The target is the UPF0102 protein KC678_05415 from a Candidatus Dojkabacteria bacterium, possibly just one domain of it: MDTRLQGGVFEYIACKYLQRKGYKLIQKNFYTKVGEIDLIFKDKDLTIFVEVKGLTKSFNNLLETVSKRKKKRLLATIYKWLLVNNKQDTFWRIDFLGIILKENKYIVTHIQNIDMNSI

The starting binder was a 123-residue nanobody: QVQLQESGGGLVQAGDSLRLSCAASGRYGSSFDMGWFRQAPGKEREFVAASPDSANYADSVKGRFTISRNNAKNTVYLQMNSLKPEDTAVYYCVALGVDLDEDEDENIVYIYWGQGTQVTVSS

Predicted complex (target, then binder):
């Protein structure tokens, strides 16, 4: 399901969750011609690129859809951000945040340091 | 439980200013993150501004709207300048409580919405 209609609420939740963990927000919604990064944070000298997904009733379908093409687009967008910000030599990682509404509350699942080398 | 009370909405003309207020009361979890969303007729609810500590604004309101907070009163304000007809919407105050469990990958976020206050900007 397209999460852009819910993305403002999910991005708000994700942003506040990560700030409460002690990370500092650098930027929201970095776009290029080939892809996008939802949130960009730092923890000391570490840059953290965050993909945020609203999880709906169709969890099983979403888990199988991380394609090689989507991974390559994300990496290309990250390298562009690093170039534009003169941060090519910084340490960085990619995190994934899944957010689901359950019984009047949001459950945030945070998966740190996604392995993009598994292509 | 957290209760949110918005005020300051109304009917104004293009170019006018309004200041919205939202006071949080009830449950004594004192460290809520607060912000504003809005919903225009026929559109989805959209982000407007988040609390001042890392103040963020939707692109459509940057330079015109300013969020501020009085922590002693648990009150957030939205100063809206140079209002346009496209700013017409119901404005919702939002508060987030984050219940971190450092040992778990899953954490709970509580979200509380106000009832909304109508802002109408006539051309």

The site had two parts. A target helix displayed Tyr12, Ile13, Lys16, Tyr17 and Arg20 to the nanobody's loops and framework, while a target strand running through Tyr106, Val108 and His110 paired with the backbone of CDR3, the third binding loop. Residues are numbered sequentially along each chain, not by an antibody scheme. All structures and outcomes here are a model's predictions, unverified by experiment. Each candidate was built on the best design so far, the incumbent, and compared with it.

The first candidate was N107F, in CDR3. The binder's Asn107 rested against the target's Tyr17, hydrogen-bonded to it, and paired backbones with target Val108. Following N107F, the complex showed impaired predicted binding, so the starting design stayed. The model could not place the new binder reliably, leaving no contacts to interpret. A phenyl ring may simply have been too bulky for this spot between helix and strand.

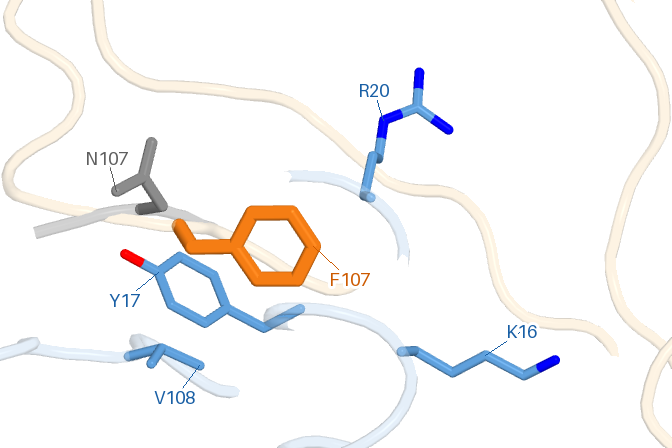
N107F near target Lys16, Tyr17, Arg20 and Val108, with the old side chain in gray, the new one in orange and the target's residues in blue. In every panel, a dashed line is a polar contact in that particular model; some don't hold up in repeat predictions, and the text doesn't count them.

Next came D33T+L100R. Asp33, in CDR1, lay against the target's Lys16 and formed a salt bridge with its Arg20, while Leu100 in CDR3 touched target Tyr17, Arg20 and Lys21. The pair, when placed in the incumbent, shifted predicted binding very unfavorably and was dropped. Again no trustworthy pose emerged. Removing an acid and adding a base plausibly suited this positively charged patch poorly, though neither change can be blamed individually.

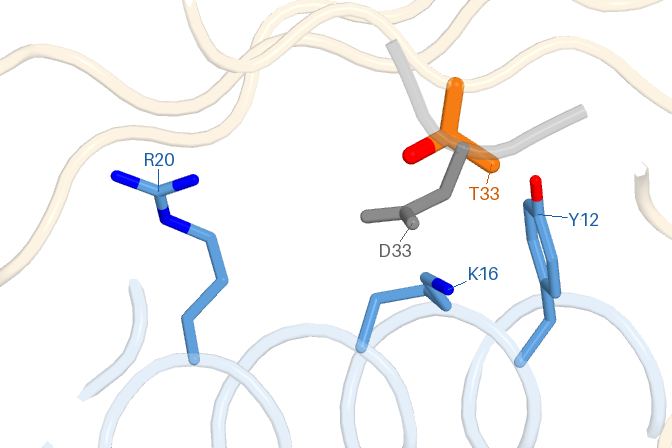
The D33T half of the pair, with target Tyr12, Lys16 and Arg20.

G35S altered a CDR1 glycine that only grazed the target's Tyr12. The variant was predicted to be about as able to bind as the incumbent, and was not kept. Ser35 contacted Tyr12 and hydrogen-bonded to it, but the binder's Val94 lost touch with that tyrosine and its Phe37 with target Gly8. The gains and losses may have cancelled.

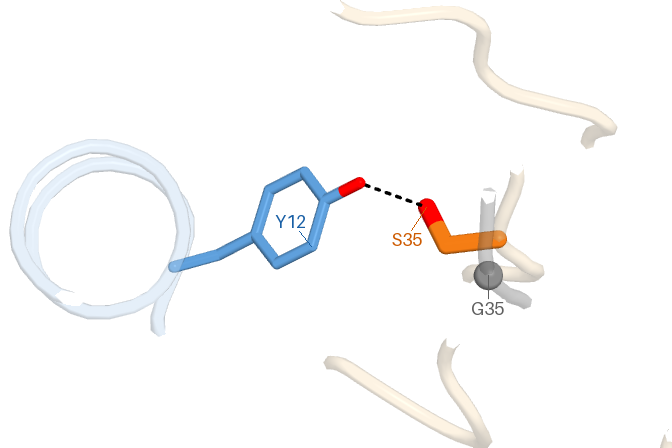
G35S beside target Tyr12.

V98W replaced a CDR3 valine that sat against the target's Tyr17 and Arg20. For predicted binding, V98W was strongly beneficial, and it became the incumbent. Trp98 kept both partners and reached target Lys16 too, while the binder's Gly35 gained a backbone hydrogen bond to target Tyr12. The broad indole probably covered the tyrosine and the long hydrocarbon stems of lysine and arginine better than valine could. That apparently outweighed the binder's Leu100 parting from Tyr17 and Arg20, and its Ser31 losing a hydrogen bond to Arg20.

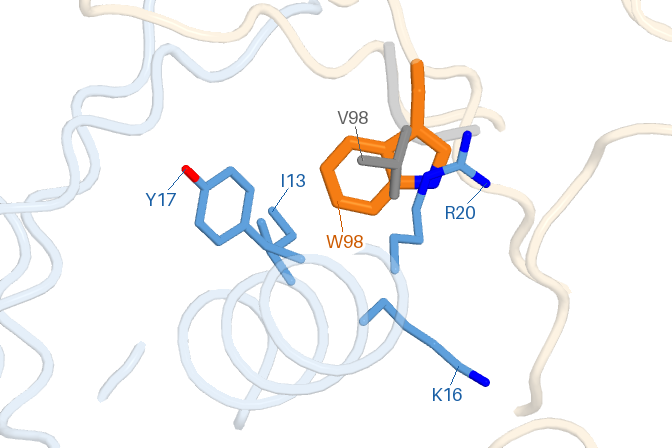
V98W among target Ile13, Lys16, Tyr17 and Arg20.

Nearby in CDR3, L96F changed a leucine that nestled among the target's Tyr12, Ile13 and Lys16. In this model, L96F appeared to leave the binder much worse at binding, and it was set aside. Of those three partners, Phe96 retained only Tyr12. The binder's Asp33 and Gly35 also lost backbone hydrogen bonds to that tyrosine, although Asp33 gained a salt bridge with Lys16. In this setting, the rigid ring seemed to fit the helix less well than leucine.

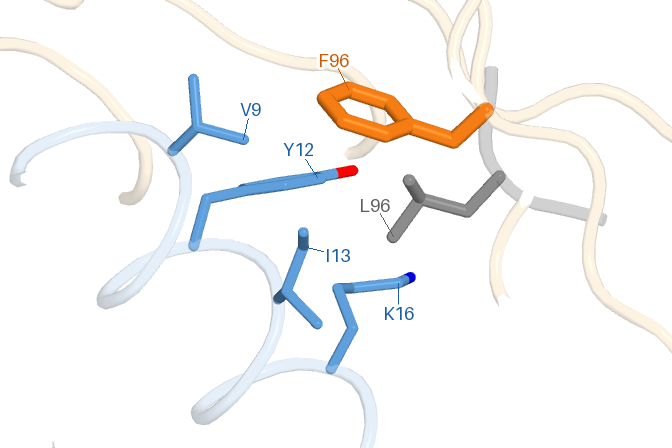
L96F with target Val9, Tyr12, Ile13 and Lys16.

E106Q neutralized a CDR3 glutamate that had no consistent contact with the target in the incumbent. Basically, it pushed predicted binding nowhere, and Glu106 stayed. Gln106 lay against target Ile107 and Thr109 and hydrogen-bonded to the latter. Contacts slipped elsewhere, including the binder's Gly35 bond to target Tyr12, perhaps offsetting the gain.

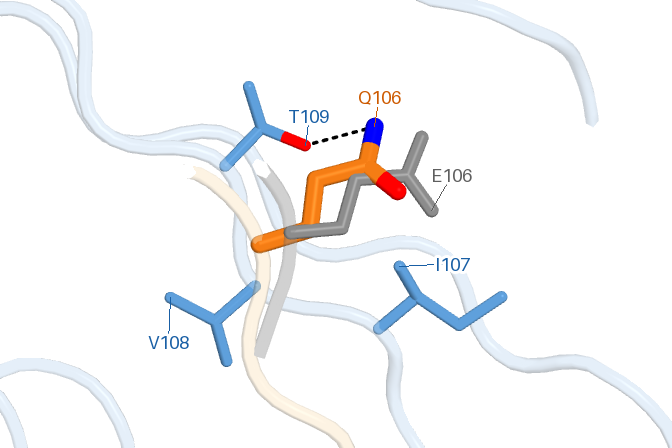
E106Q alongside target Ile107, Val108 and Thr109.

N107A returned to the binder's Asn107, which now leaned on target Tyr17 and paired with the Val108 backbone. Following N107A, the complex showed improved predicted binding, and the change joined V98W in the incumbent. Ala107 preserved both interactions, and its neighbors gained new ones. The binder's Glu104 made a backbone hydrogen bond to target Tyr17, while its Asp105 formed a salt bridge with target Lys21 and a backbone pairing with His110. A small side chain probably let the loop settle closer, which would also fit the poor showing of phenylalanine here.

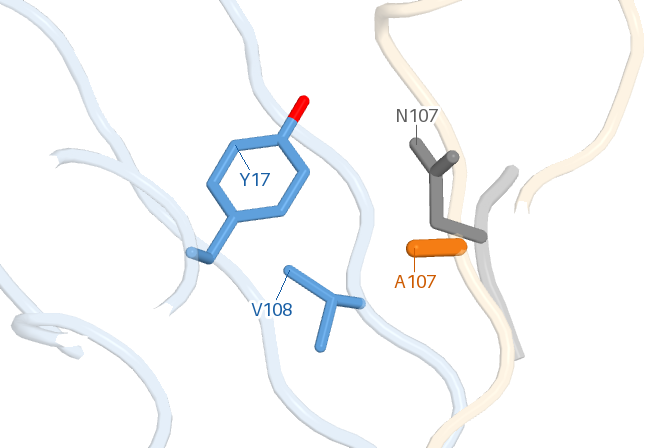
N107A next to target Tyr17 and Val108.

E106R+V109I changed two CDR3 residues. Glu106 at this point touched the target's Thr109, and Val109 contacted target Ile13 and Tyr106, pairing backbones with the latter. Placed in the incumbent, the two changes left predicted binding about where it was, and neither was adopted. Arg106 merely skimmed the target. Ile109 kept the backbone pairing but moved its side-chain contact to target Val108, which suggests that the pairing mattered more than the exact packing.

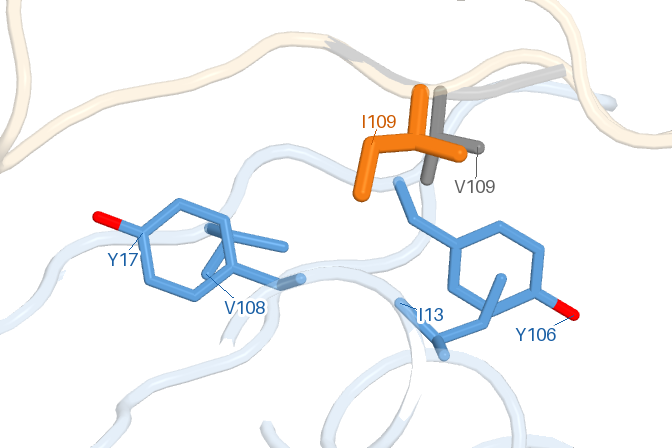
The V109I half of the pair, with target Ile13, Tyr17, Tyr106 and Val108.

S31D put an acid in place of a CDR1 serine that no longer held a lasting target contact. The S31D variant was expected to bind about as well as the incumbent, which stayed. Asp31 made both a salt bridge and a backbone hydrogen bond with target Arg20. Exposed charge pairs often return little more than the cost of displacing water, which may explain the flat result.

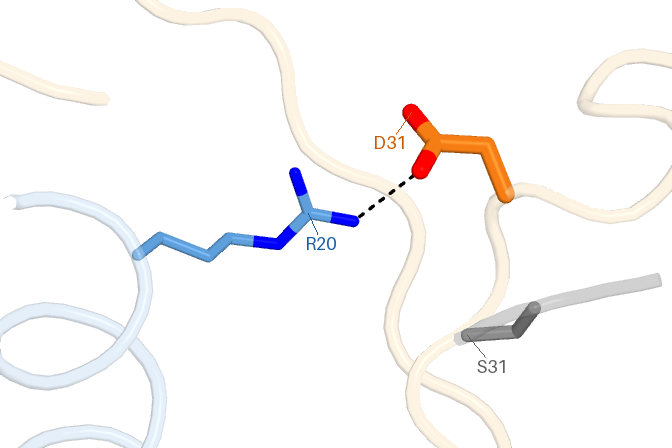
S31D facing target Arg20.

N56Y+L96F combined a CDR2 change with one seen earlier. The binder's Asn56 hydrogen-bonded to target Lys28, and its Leu96 still touched target Tyr12, Ile13 and Lys16. For predicted binding, the pair was beneficial, and both changes entered the incumbent. The nanobody shifted its pose, with Tyr56 lying across target Glu11, Tyr12 and Cys15, and Phe96 again touching only Tyr12. The binder's Asp33 gave up its salt bridge to target Arg20 and gained packing and a hydrogen bond with Tyr12.

The new pose, gathered around that tyrosine, may have accommodated a phenylalanine that had previously been costly. But N56Y was never tried alone, and N107A had arrived since the earlier L96F candidate, so the credit cannot be divided.

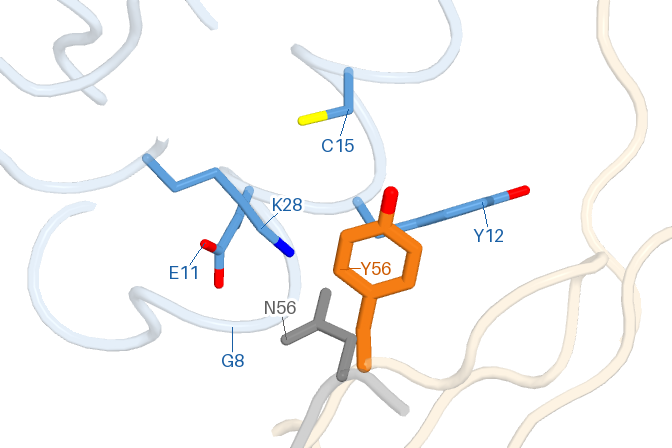
N56Y, with the old binder laid onto the new pose, near target Gly8, Glu11, Tyr12, Cys15 and Lys28.

V109I+I111L made two conservative swaps in CDR3. The binder's Val109 paired with and rested on target Tyr106, while its Ile111 paired with target Asn104 and touched both Asn104 and Tyr106. In this model, the swaps appeared to leave the binder no better or worse at binding, and they were not retained. Both new residues reproduced the old contacts, as might be expected where similar greasy side chains ride on a backbone pairing.

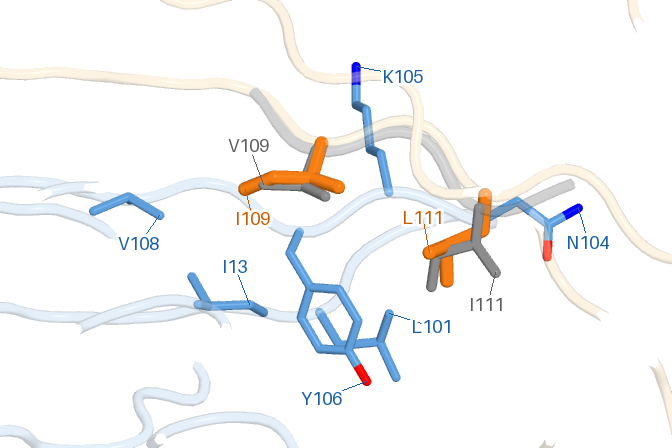
V109I+I111L with target Ile13, Leu101, Asn104, Lys105, Tyr106 and Val108.

W98F shrank the binder's Trp98, which in the shifted pose spanned target Tyr12, Ile13, Lys16 and Tyr17 and hydrogen-bonded to Tyr12. Basically, W98F pushed predicted binding downward, so tryptophan stayed. Phe98 touched Tyr12, Lys16 and Arg20, but lost Ile13, Tyr17 and the hydrogen bond. Like valine, phenylalanine lacks the indole's breadth and its NH donor, and both features likely mattered.

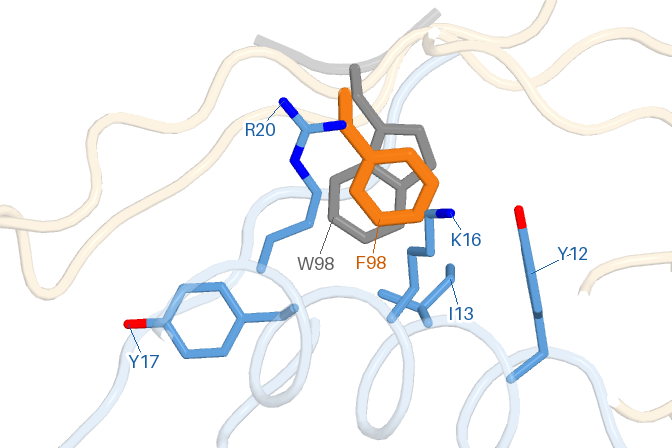
W98F among target Tyr12, Ile13, Lys16, Tyr17 and Arg20.

D105Q removed the charge from a well-connected CDR3 residue. Asp105 had a salt bridge to target Lys21, a hydrogen bond to Gln112, and both packing and backbone pairing with His110. Following D105Q, the complex showed essentially unchanged predicted binding, and the incumbent held. Gln105 kept the His110 interactions and rested against Gln112, so the lost salt bridge was apparently dispensable.

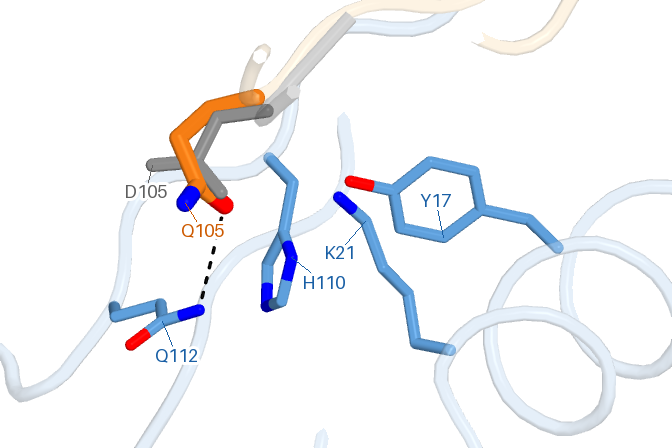
D105Q near target Tyr17, Lys21, His110 and Gln112.

Y56V trimmed the CDR2 tyrosine that covered the target's Glu11, Tyr12 and Cys15. Placed in the incumbent, it left computed binding roughly where it was, and Tyr56 remained. Val56 still reached Glu11 and Tyr12, and the binder's Phe96 picked up target Val9. Modest hydrophobic contact seemed sufficient here, with no need for a ring.

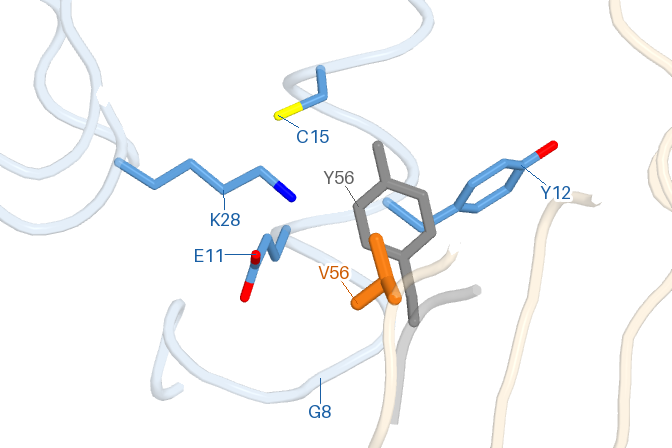
Y56V with target Gly8, Glu11, Tyr12, Cys15 and Lys28.

D105L swapped the binder's Asp105, with its links to target Lys21, His110 and Gln112, for a purely hydrophobic residue. This variant was predicted to be about as able to bind as the incumbent, and was not carried forward. Leu105, like glutamine, held the backbone pairing with His110 and lay against His110 and Gln112. With acid, amide and hydrocarbon faring alike, the backbone was probably doing the work.

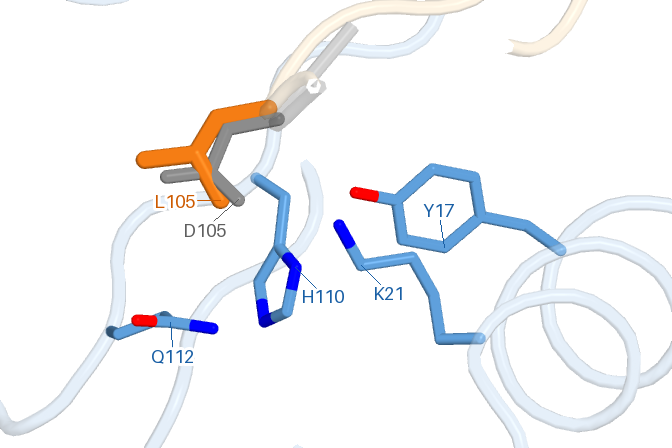
D105L near target Tyr17, Lys21, His110 and Gln112.

A50Y enlarged a CDR2 alanine that sat against the target's Tyr12. For predicted binding, A50Y was strongly detrimental, and it was discarded. Tyr50 touched Tyr12 and Lys16, but the binder's Pro52 came away from Tyr12, its Tyr56 from target Glu11, and its Phe47 from target Val9. The large ring likely acted as a wedge in an already close fit.

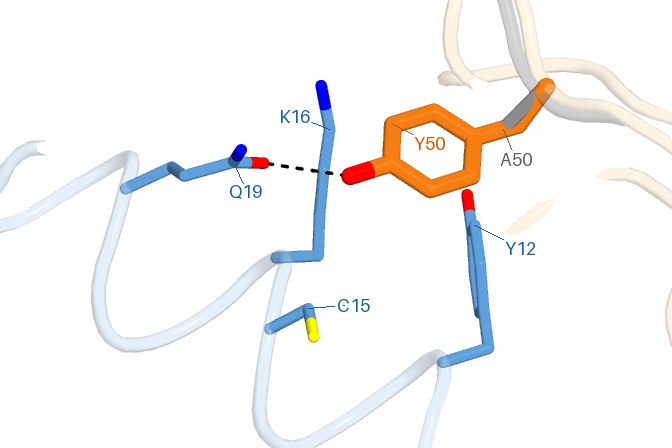
A50Y, with the old binder laid onto the new pose, near target Tyr12, Cys15, Lys16 and Gln19.

The best design overall carried N56Y+L96F+V98W+N107A. It was predicted to bind far better than the starting nanobody, with a confidently modelled interface: QVQLQESGGGLVQAGDSLRLSCAASGRYGSSFDMGWFRQAPGKEREFVAASPDSAYYADSVKGRFTISRNNAKNTVYLQMNSLKPEDTAVYYCVAFGWDLDEDEDEAIVYIYWGQGTQVTVSS

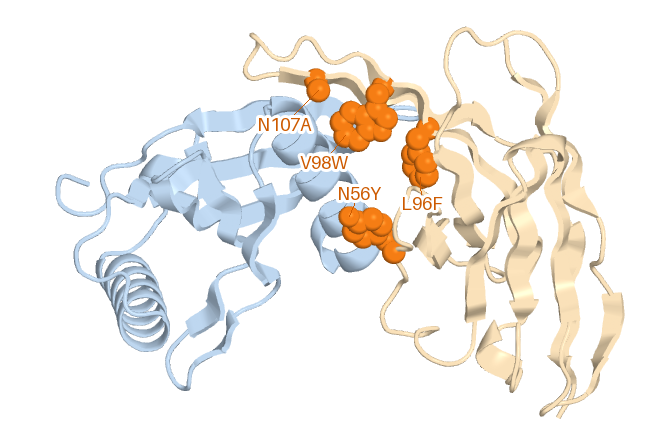
The whole final complex, with the target in pale blue, the binder in pale orange and the side chains that differ from the start as orange spheres.

The predictions favor a binder that closely surrounds the target's Tyr12, as Asp33, Ala50, Pro52, Tyr56, Phe96 and Trp98 did here. Binder position 98 is best served by tryptophan, which spans the helix and can donate a hydrogen bond. Position 56 accepts either tyrosine or valine, while Phe96 is supported only in the later setting, where position 56 had changed too. Along the target's strand, the predictions favor keeping the backbone pairing of binder residues 105, 107, 109 and 111, with a small alanine at 107 and aliphatic side chains at 109 and 111. The side chains at binder positions 105 and 106 appear flexible in identity, and an extra salt bridge at 31 offers little. The things to avoid are bulky rings at binder positions 50 and 107, a smaller residue at 98, and trading away the acid at 33 while adding a positive charge at 100, beside the target's lysines and arginine.